Target, a chitin-binding type-2 domain-containing protein from Gongylonema pulchrum: MFLGVPNIASQTIDSSIVCQQARVISDDVCKEPNGTFPVPDDCHKFIQCSNGHANMMPCAPGTFYDEKTKLCDHMTNAPPTCK

Starting binder, a nanobody of 121 residues: QVQLQESGGGLEQPGGSLRLSCATSGVTGIINMFGWYRQAPGKQRELVATFLGDDRIYYADFVEGRFTISRDNAKNTVYLQMNGLRPEDTAVYYCHAHILDRSRDLIDQYWGQGTQVTVSS

Computed backbone of the complex, before any changes:
């Protein structure tokens, strides 16, 4: 969370959709309580579910999330849809 | 339980050399990535060099052959030999490991606390 603003009134209850940069993902993407899943529009990240809670996790720069191995791998192995 | 401990940072002169070390402990899974990132003031953390799976190695373009990554599997340690240091290499260098925990189908990422490398004239 960035800071530097006072705790605004009730509109700060923007936990619904506050982050324009960090995409808030719903826990509904966790089909299993634990595991990793692809991010549809970003092959350089993956969704990691831990105890039913979804977190968006980056692969290291220059790598992508390989759905088949559930590992981050170097772009030389990336499919054409992953740039 | 997995811990990454960095060492080897410090102050160097342009053209000098420095060797960073990162030891791991508590690893029970498969290390998928094991390497080094850096972050200079006001910049985003960027990859320097890393092992990928078996024996594949990736170097960022700015390395330009000056740095060499190596590892000692018996010590679970990764090294970054930095030669030809330049002022623009000044940054906090972070050890990074990406470990597959197959018992829980999770990928866990671990970062060291960072070690400062400062290159001045």

The site lay mostly on the target's strands, including T36, F46, Q48, L71, C72, D73 and H74, with loop residues A60 and P61 alongside. The nanobody met it with all three CDRs and framework residue Y37. Numbering is sequential along each chain rather than by an antibody scheme.

All structures and outcomes here were computed, and none was tested at the bench. Each variant was made from, and compared with, the best design so far, called the incumbent.

I107N, in CDR3, ranked lower than the starting design. The isoleucine had packed against the target's T36, F46 and L71 while its backbone hydrogen-bonded to Q48. The variant had no reliable pose, but a polar amide was probably a poor match for that largely hydrophobic patch.

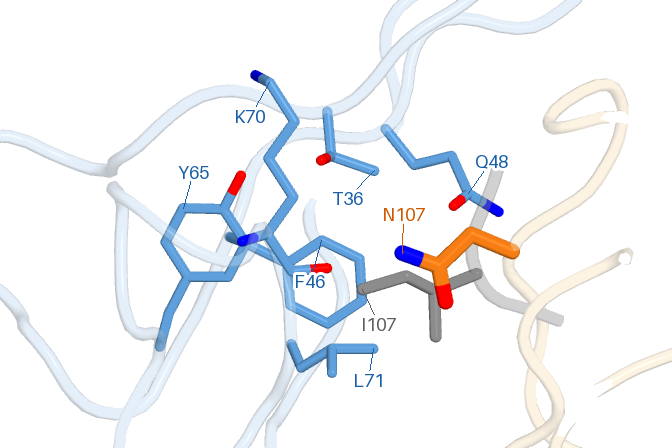
I107N laid onto the earlier pose near target T36, F46, Q48 and L71, with the old side chain gray, the new one orange and target residues blue. Dashes in these pictures mark polar contacts in a single prediction; the text counts only contacts that most of the models share.

Y58K, in CDR2, was predicted to weaken binding. The tyrosine had rested against the target's H74, and with lysine the complex could not be placed with confidence. A flexible, charged chain may have been a poor substitute for a flat ring beside the histidine.

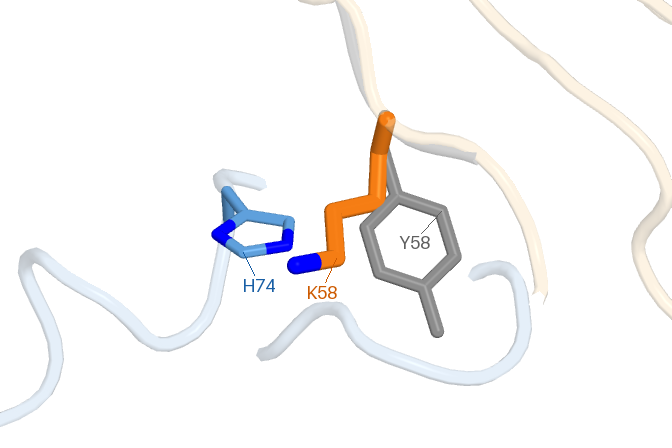
Y58K overlaid on the earlier pose, beside target H74.

D108G, in CDR3, ranked lower too. The aspartate had only grazed the target's Q48, and the variant gave no dependable pose. So faint a contact did not explain the result, although glycine could have loosened the loop.

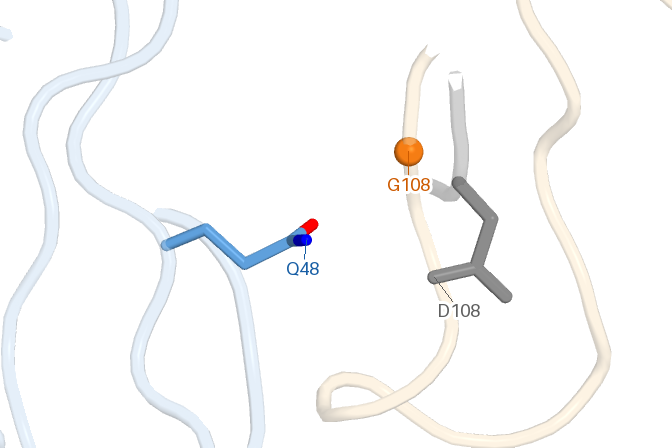
D108G overlaid on the earlier pose, with target Q48.

I30R, Y58K and L106I together were predicted to weaken binding. In the binder, CDR1 residue I30 had made no lasting contact, Y58 had lain against the target's H74, and CDR3 residue L106 had packed on Q48. No trustworthy pose emerged. Y58K had already ranked lower alone, so the other two changes could not be judged.

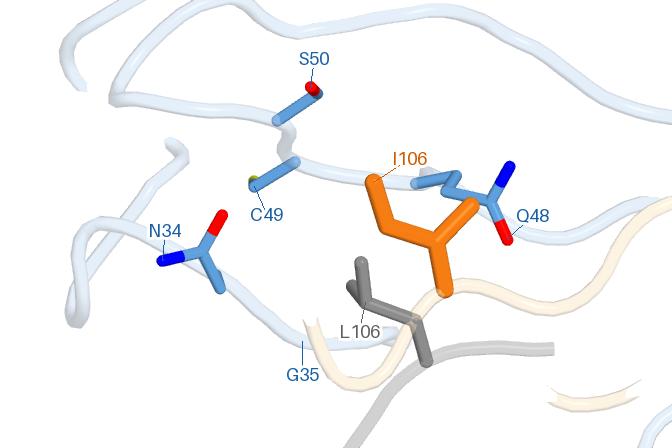
L106I with target G35, Q48, S50 and their neighbors.

R56Y, in CDR2, ranked below the incumbent. The arginine had formed a salt bridge with the target's D73, which a neutral tyrosine cannot do. The variant's pose was uncertain, but the missing charge pair was the likely cost.

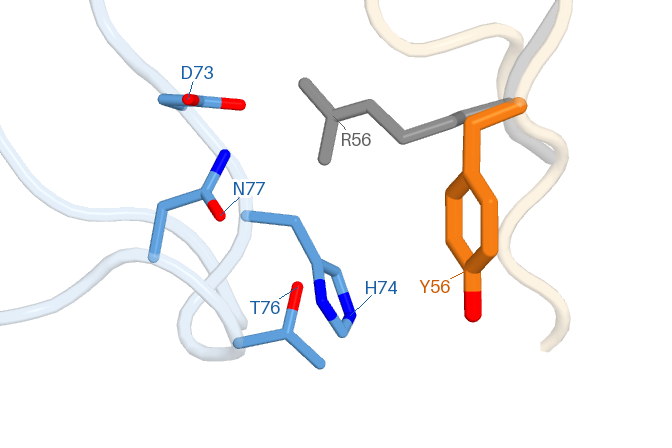
R56Y laid onto the earlier pose, near target D73, H74, T76 and N77.

Q109V, in CDR3, was predicted to weaken binding. The glutamine had hydrogen-bonded to the backbone of the target's P58. Valine is shorter and has no polar group to offer, which may be why no convincing pose was found.

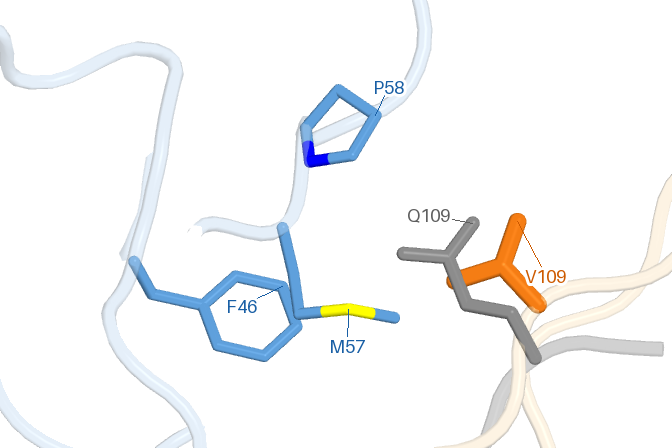
Q109V with target F46, M57 and P58.

D105G, in CDR3, ranked higher and became the incumbent. Aspartate and glycine alike only brushed the target's G35 and T36, but the binder's neighboring R104 now packed on the target's N34. Glycine's backbone freedom, or the removal of a charge, may have let the loop settle closer.

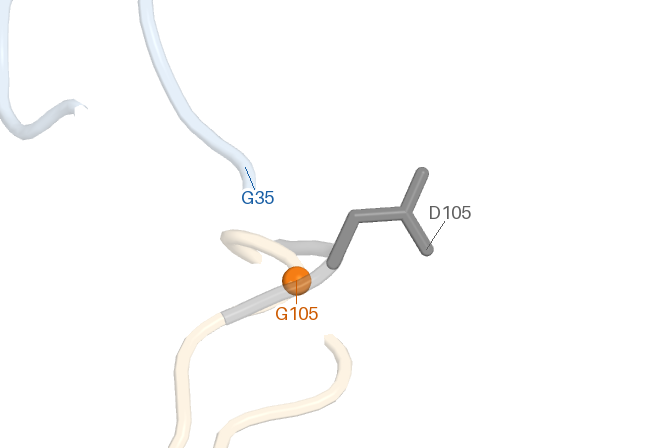
D105G beside target G35.

Y58K, made on this new incumbent, ranked far lower. Once more, replacing the ring that lay on the target's H74 left no reliable pose. The glycine at binder position 105 evidently did not make the tyrosine dispensable.

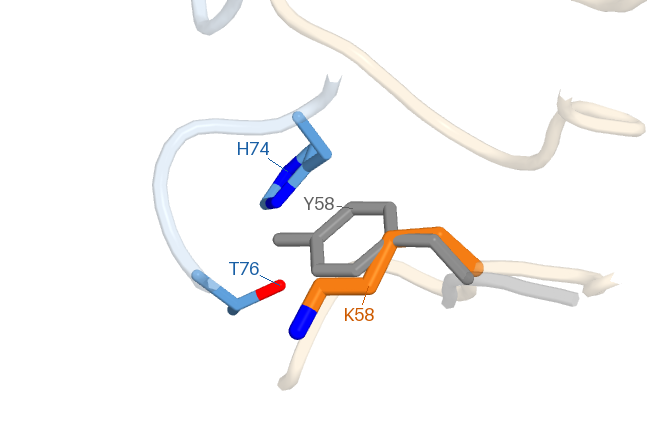
Y58K with target H74 and T76.

I107L was predicted to strengthen binding greatly and was carried forward. Leucine kept the packing on the target's T36, F46 and L71 and the backbone hydrogen bond to Q48. The gains came around it: binder N32 hydrogen-bonded to the backbone of target C72, binder H98 packed on F46, and binder R104 hydrogen-bonded to N34. Leucine branches farther from the backbone than isoleucine, and that shape probably seated the loop better.

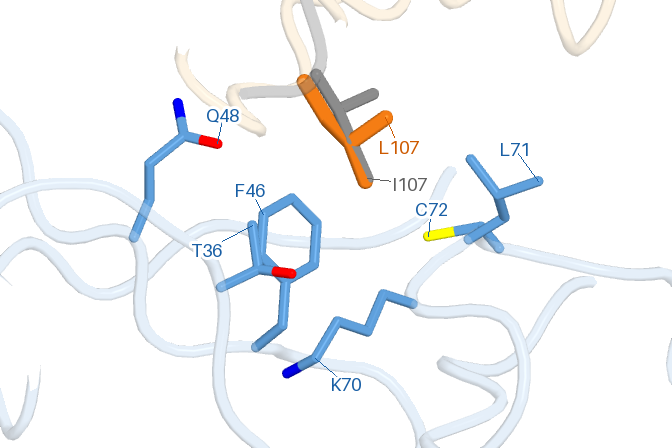
I107L among target T36, F46, Q48, K70, L71 and C72.

L100Y, G105K and D108E, all in CDR3, together ranked far lower. The tyrosine hardly reached the target's L71, on which leucine had packed. The lysine packed on N34, and the glutamate lost aspartate's light touch on Q48. Binder R104 gave up its hydrogen bonds to the target's N34 and S50, and binder H98 left F46. The loop appeared to have shifted, though no single change could be blamed.

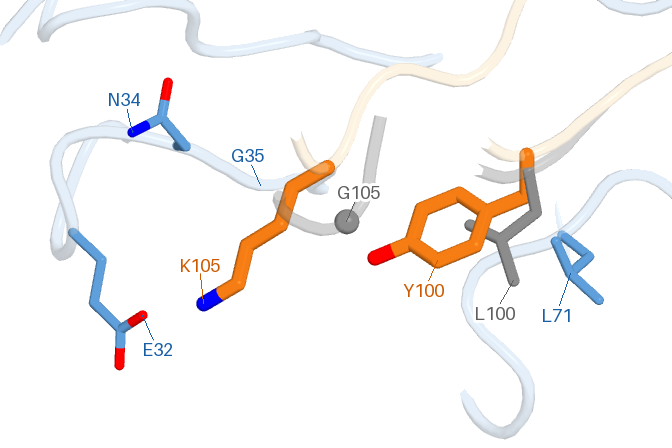
G105K and L100Y with target E32, N34, G35 and L71.

G105D, L106I and L107I were predicted to weaken binding sharply. The aspartate only skimmed the target, and I106 packed on its G35 as well as Q48. I107 held on to L71 and the backbone bond to Q48 but lost T36 and F46. Binder N32, H98 and L100 also lost contacts, with C72, F46 and L71 respectively. Undoing both earlier gains could have accounted for the drop, leaving L106I's share unknown.

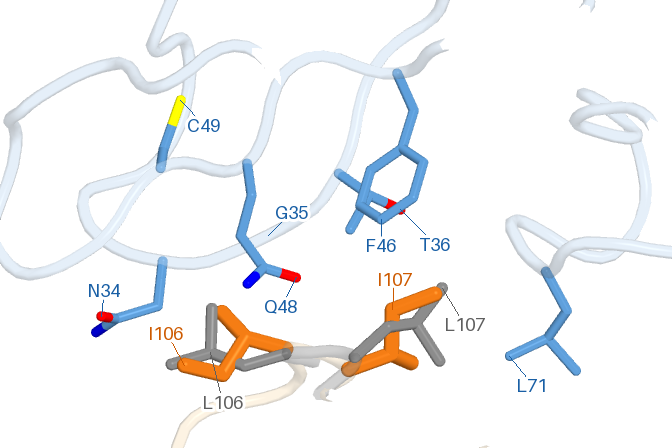
L107I and L106I with target G35, T36, F46, Q48 and L71.

H96Y, in CDR3, ranked far below the incumbent. Tyrosine packed on the target's A60 just as histidine had, but binder Q109 lost its own packing there and binder H98 came away from F46. The larger ring may have crowded its neighbors out of position.

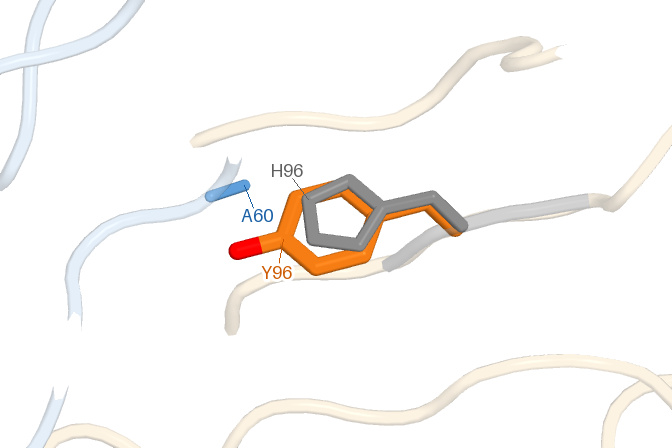
H96Y against target A60.

R102S, in CDR3, left the ranking essentially unchanged, and the incumbent stayed. Neither side chain made steady contact with the target, so the arginine's length and charge seemed to matter little here.

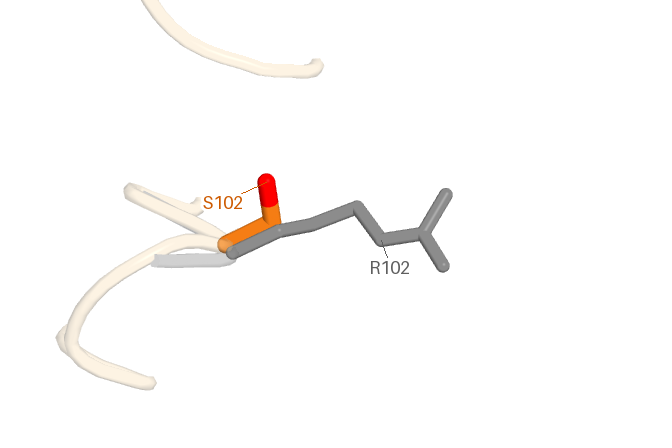
R102S, with no target residue near enough to be drawn.

L107S was predicted to weaken binding severely. The backbone hydrogen bond to the target's Q48 survived, but the packing on T36, F46 and L71 vanished. Binder H98, R104 and Q109 lost contacts too. A small polar side chain presumably left the hydrophobic patch uncovered, and the backbone bond could not compensate.

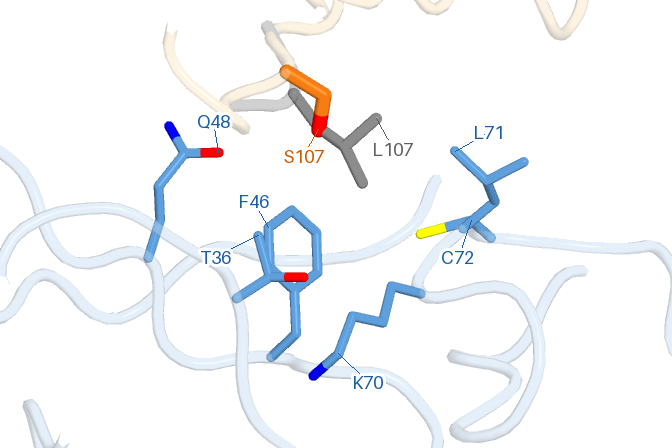
L107S with target T36, F46, Q48 and L71.

Q109T ranked far lower. Glutamine had reached the backbone of the target's P58 and packed on A60, whereas threonine made no lasting contact. Binder L47, in the framework, gained packing on H74, but binder H98 lost F46 and binder R104 lost its bonds to N34 and S50. Like valine, threonine is short and branches near the backbone, so reach or shape probably mattered more than polarity alone.

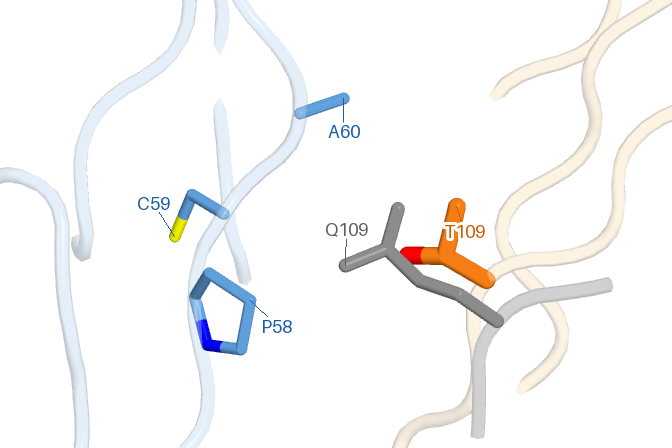
Q109T near target P58, C59 and A60.

L52F, L100H and L107V were predicted to weaken binding considerably. In CDR2, phenylalanine packed on the target's T63, D73 and H74, where leucine had made only glancing contact, and histidine still packed on L71. Valine kept F46 and the backbone bond to Q48 but lost T36 and L71, while binder H98 and R104 lost their holds on F46 and N34. The smaller residue at 107 was a plausible cause, though it was not tested alone.

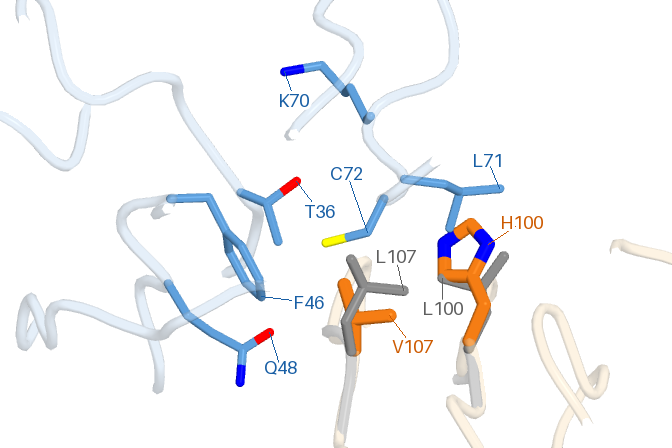
L107V and L100H with target T36, F46, Q48, L71 and C72.

L52I, H98Q and R104T together ranked higher and replaced the incumbent. The isoleucine only grazed the target's D73 and H74. The glutamine gave up F46 but kept packing on C72 and hydrogen-bonded to its backbone, while binder N32 lost its bond to that residue. The threonine packed on N34 in place of arginine's hydrogen bonds to N34 and S50. Binder L107 also lost T36, and binder Q109 its bond to P58. The glutamine's new bond may have helped, but with so much lost, the contacts did not clearly explain the gain or single out any change.

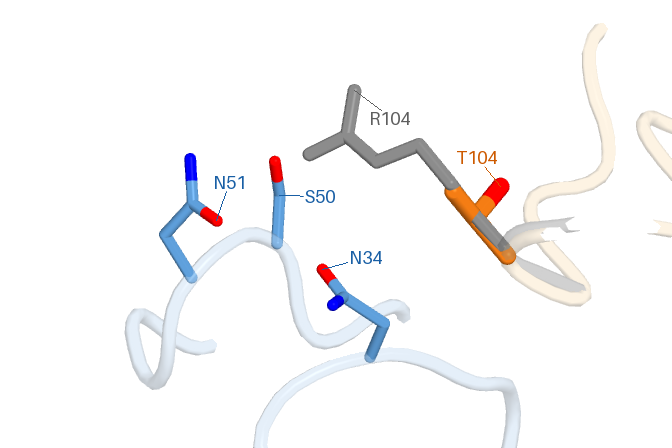
R104T with target N34, S50 and N51.

That variant was the best overall. It carried L52I, H98Q, R104T, D105G and I107L, ranked far above the start, and had a confidently predicted interface.

Final design: QVQLQESGGGLEQPGGSLRLSCATSGVTGIINMFGWYRQAPGKQRELVATFIGDDRIYYADFVEGRFTISRDNAKNTVYLQMNGLRPEDTAVYYCHAQILDRSTGLLDQYWGQGTQVTVSS

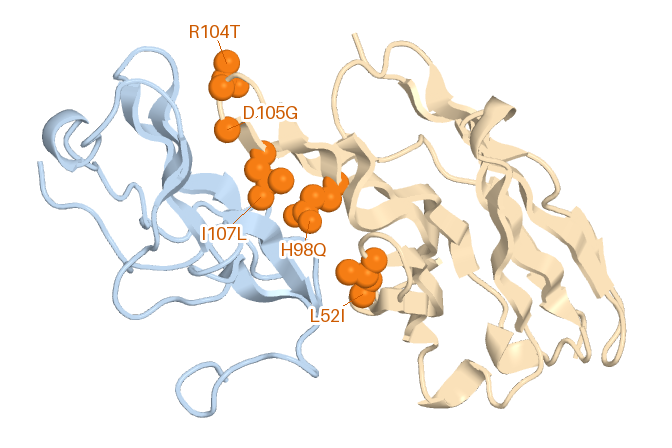
The whole final complex, with the target pale blue, the binder pale orange and side chains that differ from the start as orange spheres.

The predictions favored a binder that covered the target's F46 and L71 with leucine at position 107, its backbone hydrogen-bonded to Q48. Nearby, the final design used L100 and N32 against L71, L106 and D108 against Q48, and Q98 against C72, with glycine preferred over aspartate at 105. In CDR2, the predictions favored a positive charge at 56 for the target's D73 and an aromatic ring at 58 for H74. The target's A60 and P61 were covered by framework Y37 and W111, and histidine at 96 suited A60 better than tyrosine did. Glutamine was preferred at 109, even though its bond to P58 did not last.

The changes to avoid, on these predictions, were polar or beta-branched residues at 107, short branched ones at 109, tyrosine at 56 or 96, lysine at 58 and glycine at 108. Position 102 tolerated serine, while the preferences at 52, 98, 100, 104 and 106 stayed unresolved because those positions changed only in combination.